Client: The target is an ASCH domain-containing protein.

Target sequence: MTNPSVSRLWMRFRAANPHAPEDVPLSFHFCDTKDAADICADLVVAGRKQATASSLKELELAGLEVAQPGELFIVTDFGGKAMAVIETTRVDIRRFGEIDEDFARAEGEGDLTLEWWRDAHRAYYQRVLSGSGVAVDDDLMIACEYFRTVMTSDDGAFPLQ

Starting minibinder sequence: MSDARKAVIARKARAVEATLYRLERLRRELGDDPDNEELREDAEEAIENYREQYRELMAELAA

In silico complex, binder last:
Amino acid sequence: MTNPSVSRLWMRFRAANPHAPEDVPLSFHFCDTKDAADICADLVVAGRKQATASSLKELELAGLEVAQPGELFIVTDFGGKAMAVIETTRVDIRRFGEIDEDFARAEGEGDLTLEWWRDAHRAYYQRVLSGSGVAVDDDLMIACEYFRTVMTSDDGAFPLQ
Amino acid sequence: MSDARKAVIARKARAVEATLYRLERLRRELGDDPDNEELREDAEEAIENYREQYRELMAELAA
Repeated sequence: MTNPSVSRLWMRFRAANPHAPEDVPLSFHFCDTKDAADICADLVVAGRKQATASSLKELELAGLEVAQPGELFIVTDFGGKAMAVIETTRVDIRRFGEIDEDFARAEGEGDLTLEWWRDAHRAYYQRVLSGSGVAVDDDLMIACEYFRTVMTSDDGAFPLQ
Repeated sequence: MSDARKAVIARKARAVEATLYRLERLRRELGDDPDNEELREDAEEAIENYREQYRELMAELAA
């Protein structure tokens, strides 16, 4: 069952954005551990995390699709508490080895370097794809999804542009 | 099928179609370079799987 804070945030967003879809969007937390998910949610709230990098394989295993520009989502902390509404702004599919420093900076994690980003994400993909039969190497196909924070639980909505 | 369900399927179909466009672009960029043979084959497999998914979603909309 979805945490009630998700519906409350969406109702608040719709009150400020009357043409927004009626149905509550997909809600999710980033990452696979509590500490990482909560840090990422805080970075989204601050407007510092503006991208995410899911492998196509993990989306397939979860029955999820790559986001589309204009799509809205609710980011939660690890426990499912709503933290922000985000809007997807750009999507690319790239091989892992070709993801560059500009994307690592947009992800807003760690020390913002490509080296840190690659180490963290290789470890993440190894955990979440464990047992899937998919090798985690530079050829892993990644959905590079950019987004902006359009509302947080602690403040008012930003108008859709 | 309900209008709400049709809307869900249509949104998924649009997402799959956009992903296909991006994968086909990746496949074209890889060309026939032998150094990229494994990645090319992986991309082609992904494209085929997404095309299958798209066909299934479109068939559901037509039913």

Consultant: The interfaces here are computer models, and every effect on binding is predicted from them, not measured.

Client: How does the first candidate, with binder mutation N49Q, fare?

Consultant: It comes out behind the starting design in the prediction. N49, on the binder's second helix, has no steady contact with the target, and the mutant cannot be placed reliably. The contacts do not explain this loss.

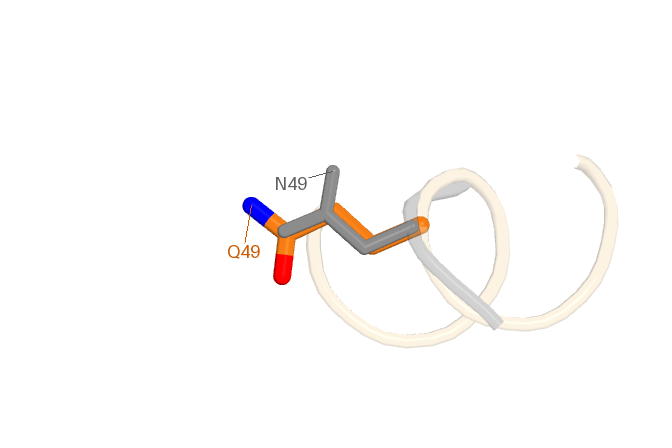
Binder mutation N49Q, with the old side chain gray and the new one orange; target residues, blue in close-ups, are too distant to appear. Here and below, any dashes link polar atoms that lie close in one sampled model; some don't hold up in repeat predictions, and the text doesn't count them.

Client: What about R11D, R14L and L23F together?

Consultant: That candidate is expected to be a weaker binder. On the binder's first helix, R11 and R14 graze target Q68, while L23 rests against target L56 and I93. The mutant's placement is uncertain. Phenylalanine may fit that hydrophobic patch poorly, but its effect cannot be separated from losing the arginines.

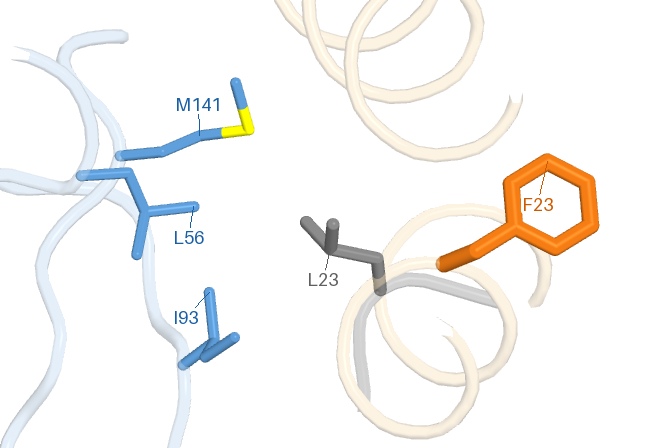
L23F overlaid on the incumbent's pose, with target L56, I93 and M141.

Client: And A15Q?

Consultant: A predicted loss. Binder A15, on the first helix, sits against target E65 and Q68, and no convincing arrangement emerges with glutamine. Perhaps there is room only for a small side chain.

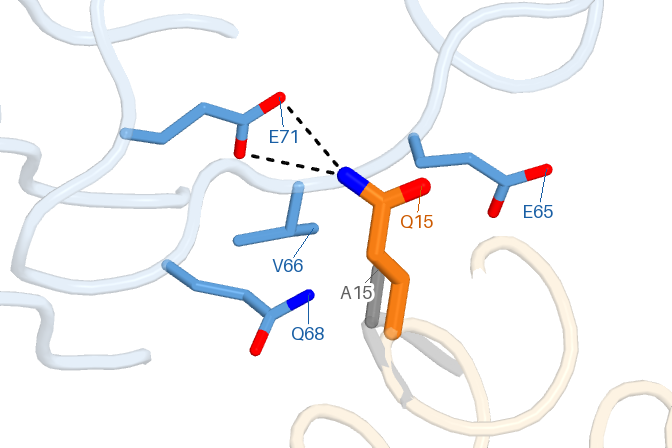
A15Q with target E65, V66, Q68 and E71.

Client: What happens with R14N and L23I?

Consultant: The pair falls behind in the prediction. Binder R14 only brushes target Q68, whereas L23 nestles against target L56 and I93; the replacements' contacts are unresolved. Isoleucine branches closer to the backbone than leucine, so shape may matter, though either mutation could be responsible.

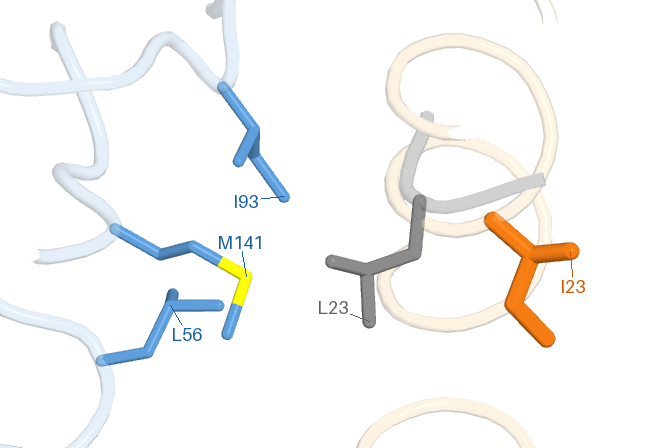
L23I overlaid on the incumbent's pose, with target L56, I93 and M141.

Client: How does R11N do alone?

Consultant: It is expected to bind more weakly. Binder R11 has just a glancing contact with target Q68, yet the mutant has no dependable pose. Its positive charge might be useful, but that contact offers little explanation.

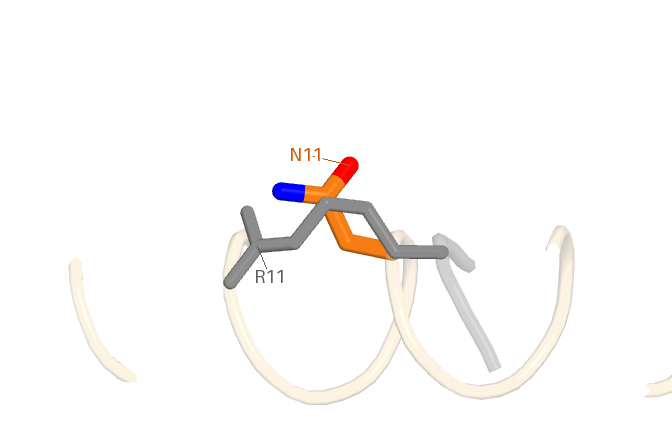
R11N, with no target residue near enough to draw.

Client: What about A43I with A46D?

Consultant: Together they give a predicted loss. Both alanines lie on the binder's second helix, just reaching target M141, and the mutant's position is unclear. A charged aspartate beside a greasy methionine is a plausible cause, although it is not tested alone.

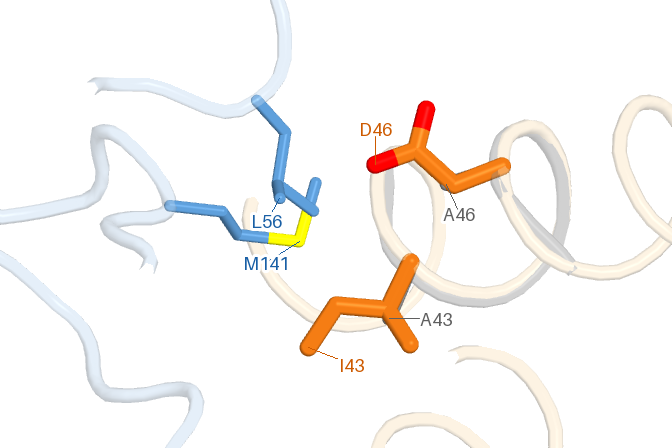
A43I and A46D overlaid on the incumbent's pose, with target L56 and M141.

Client: And L26W?

Consultant: The prediction puts it behind. Binder L26, on the first helix, leans on target M141. With tryptophan there is no trustworthy placement, possibly because the large ring does not fit.

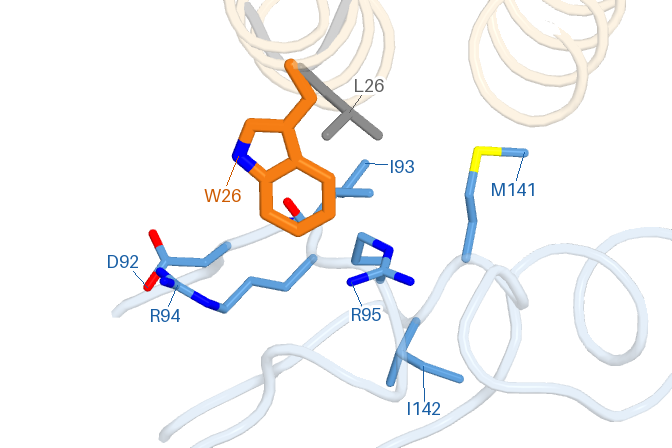
L26W overlaid on the incumbent's pose, with target residues including I93, R95 and M141.

Client: What do R22A and L39I do?

Consultant: They come out about level in the prediction, so the starting design remains the incumbent. Binder R22, on the first helix, hydrogen-bonds to the backbone of target V91 and lies against V91 and I93; alanine keeps only the I93 contact. On the second helix, I39 retains leucine's contacts with target R95 and D139 and adds M141. Binder K12 also loses its salt bridge to target E65. The added packing may offset these losses.

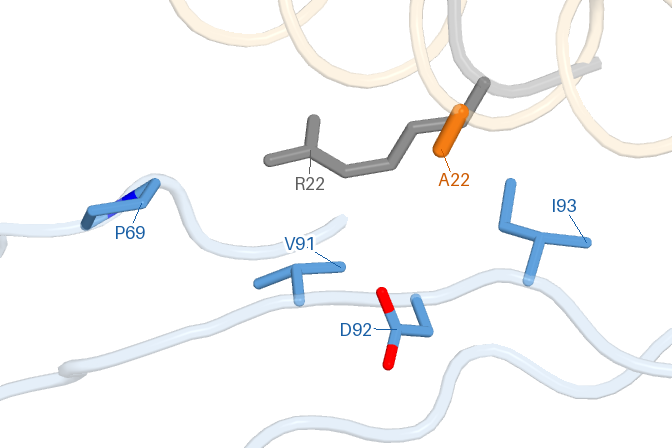
R22A with target P69, V91, D92 and I93.

Client: How about K12Y?

Consultant: A weaker binder is expected. K12, on the binder's first helix, lies against target E65 and pairs with its charge; the tyrosine mutant cannot be positioned with confidence. Losing that salt bridge may not be the whole reason, since the previous candidate loses it and stays level.

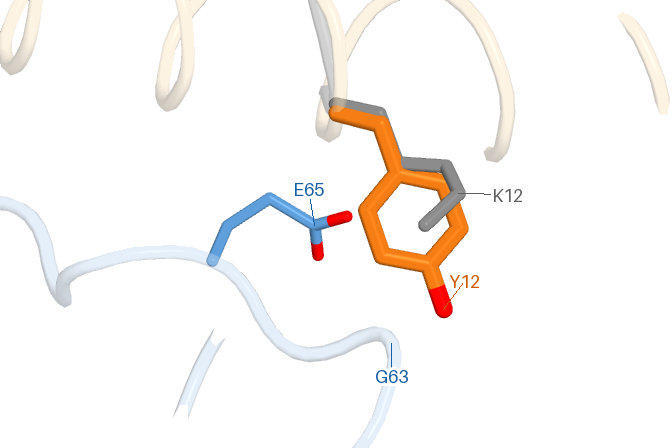
K12Y overlaid on the incumbent's pose, with target G63 and E65.

Client: And Q53R?

Consultant: It comes out ahead in the prediction and becomes the incumbent. Binder Q53, on the second helix, hardly reaches target E65, while arginine forms a salt bridge with it. The longer, positive side chain probably suits this acidic loop residue.

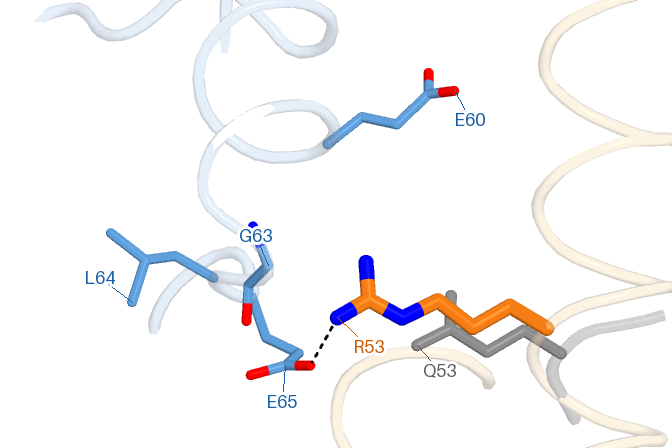
Q53R with target E60, G63, L64 and E65.

Client: What about adding R11E, L23P and E38L?

Consultant: That is a large predicted loss. In the incumbent, R11 skims target Q68 and E71, L23 contacts target L56 and I93, and second-helix E38 sits near the similarly negative target D139. No reliable complex emerges for the mutant. Proline may disrupt the first helix and E11 may repel target E71, outweighing any relief from removing E38.

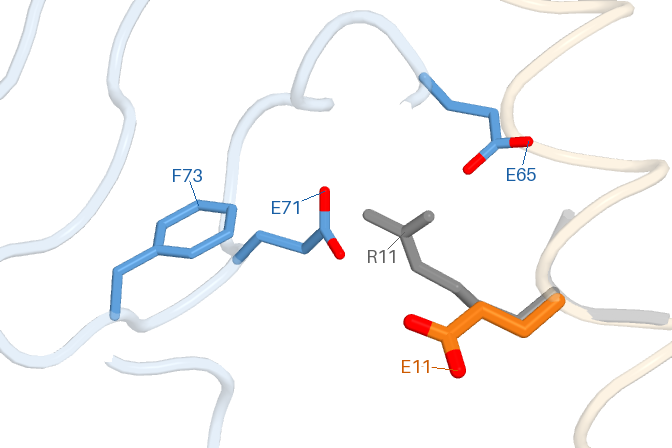
R11E overlaid on the incumbent's pose, with target E65, E71 and F73.

Client: How does A46L fare?

Consultant: It is expected to be a stronger binder, and joins Q53R in the incumbent. Binder A46 contacts target M141; leucine reaches target L56 as well. Binder L39 also picks up M141, although R22 loses its hydrogen bond to target V91. Fuller coverage of the hydrophobic patch likely explains the gain.

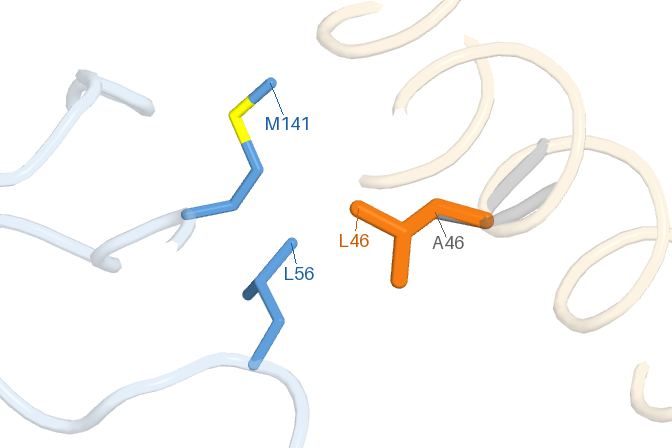
A46L with target L56 and M141.

Client: And L46S with N49K?

Consultant: This candidate lands behind in the prediction and is dropped. Serine gives up leucine's packing against target L56 and M141, leaving a faint touch on M141. Binder K49 turns a marginal contact with target E60 into a salt bridge, but approaches the positive target K57. Binder R22 regains its backbone hydrogen bond, while K12 loses one to target G63. The lost hydrophobic packing may dominate.

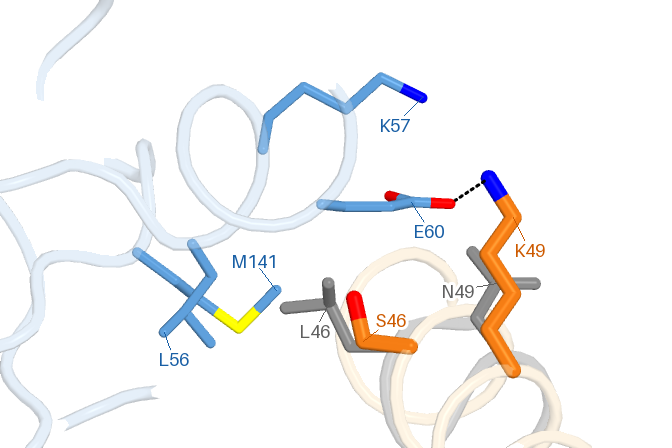
L46S and N49K with target L56, K57, E60 and M141.

Client: What happens with L26V and A43L?

Consultant: They bring a predicted gain, and both enter the incumbent. Binder V26 keeps leucine's contact with target M141 and adds target I93, while L43 settles against M141, which alanine scarcely reaches. Elsewhere, binder A15 gains target Q68 and R22 recovers its bond to target V91, though L39 leaves M141. Shrinking one side chain while enlarging another may improve the fit, but neither earns the credit alone.

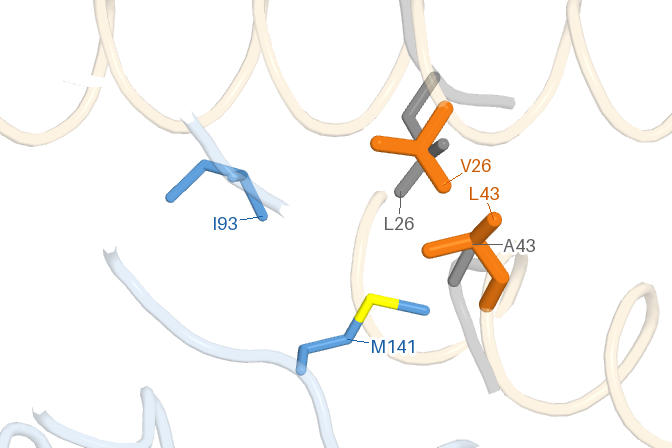
L26V and A43L with target I93 and M141.

Client: How about A15K and L23D?

Consultant: They come out far behind in the prediction. Binder A15 fits against target E65 and Q68, and L23 against target L56; where the mutant sits is uncertain. Lysine may be too bulky despite its complementary charge, and burying aspartate against leucine is likely costly.

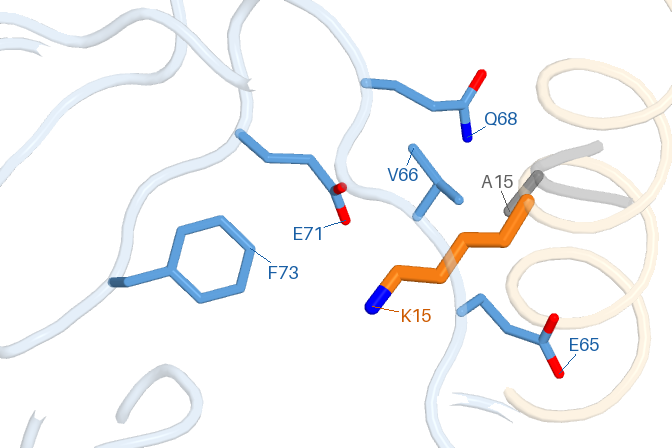
A15K overlaid on the incumbent's pose, with target residues including E65, Q68 and E71.

Client: What do R11K and Y50R do?

Consultant: The result is a predicted loss, so neither is kept. Binder K11 forms a salt bridge with target E71, which R11 only grazes. On the second helix, Y50 brushes target L56, whereas R50 hydrogen-bonds to its backbone and pairs with target E60. Binder V16, L46 and N49 gain contacts too, but K12 loses its salt bridge to target E65 and L39 loses target R95. With so much gained, the contacts do not readily explain the outcome.

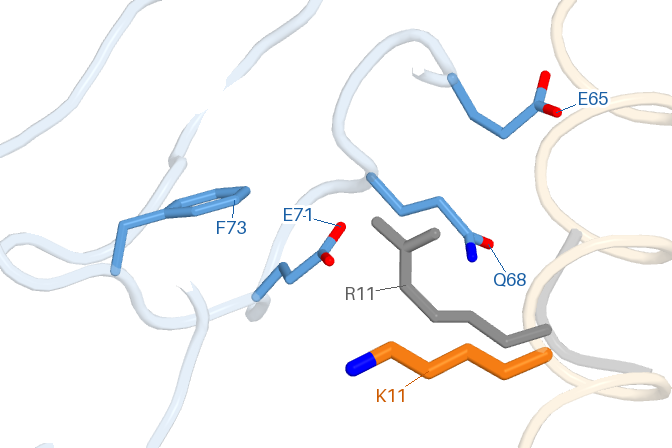
R11K with target E65, Q68, E71 and F73.

Client: And V16R, N36D and N49K together?

Consultant: This candidate comes out ahead in the prediction and takes over as the incumbent. Binder V16, on the first helix, hardly meets target E65; arginine lies against it and forms salt bridges with target E60 and E65. Binder loop position 36 has no steady contact before or after. Position 49 goes from no steady contact to placing lysine near the like-charged target K57. Binder K12 loses its E65 salt bridge, and A15 its contact with target Q68. V16R looks the likeliest contributor, though it is not isolated.

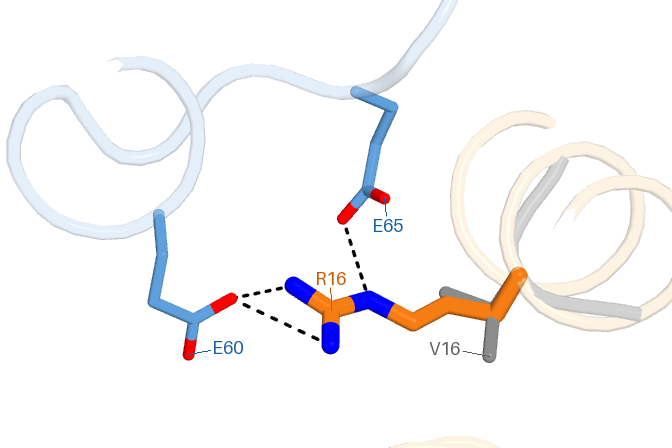
V16R with target E60 and E65.

Client: What about L46P?

Consultant: It is expected to be a much weaker binder. Binder L46 now touches target L56 and M141 only lightly, and proline makes no lasting contact. Binder V26 also loses M141, and D42 comes near the negative target D139. Proline lacks the backbone hydrogen that a helix uses for bonding, so distortion of the second helix could explain these wider changes.

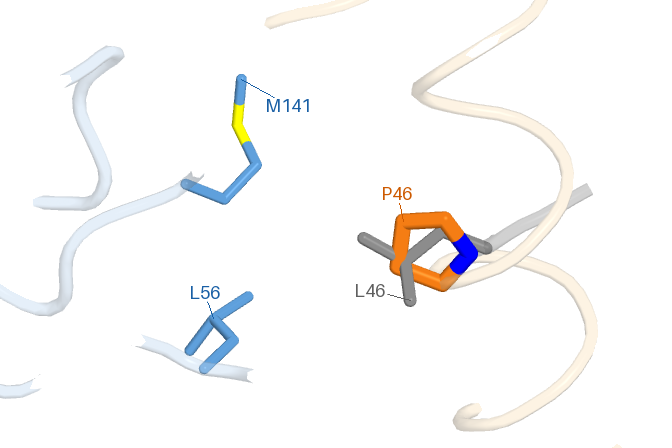
L46P with target L56 and M141.

Client: Which design is best overall?

Consultant: The incumbent carrying V16R, L26V, N36D, A43L, A46L, N49K and Q53R. It comes out far ahead of the start in the prediction, with a confidently modelled interface.

Final sequence: MSDARKAVIARKARAREATLYRLERVRRELGDDPDDEELREDLEELIEKYRERYRELMAELAA

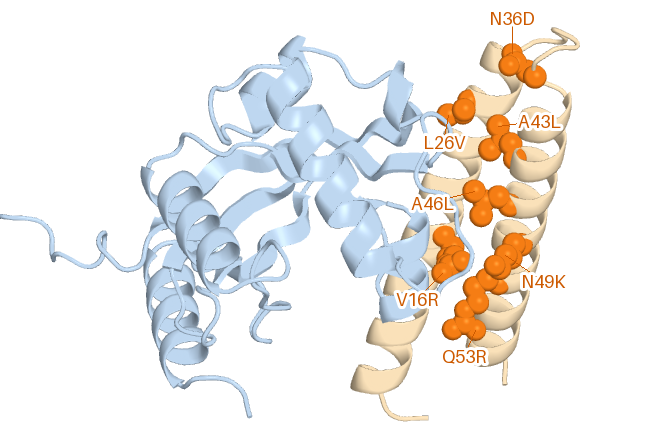
The final complex, with the target pale blue, the binder pale orange and side chains that differ from the start as orange spheres.

Client: What does this target want from a binder?

Consultant: The predictions favor medium-sized aliphatic side chains over target L56, I93 and M141: leucine at binder positions 23, 43 and 46, and valine at 26. Around them, binder T19 rests on target L56 and V66, L39 on target R95 and D139, and R22 bonds to the backbone of target V91, although R22A is tolerated alongside L39I.

They also favor well-placed positive side chains facing the target's glutamates. Binder R16 pairs with target E60 and E65, and R11 with target E71, while K12 and the small A15 lie against E65. Arginine at binder position 53 is favored when introduced, though its salt bridge is not among the final design's main contacts.

The predictions argue against proline in either helix, larger residues at binder position 15, and aromatic rings at 12 or 26. Less directly, because those mutations come in combinations, they disfavor polar or acidic residues at 46 and replacing leucine at 23. Extra salt bridges alone do not ensure a predicted gain; the favored designs combine complementary charge with close hydrophobic packing.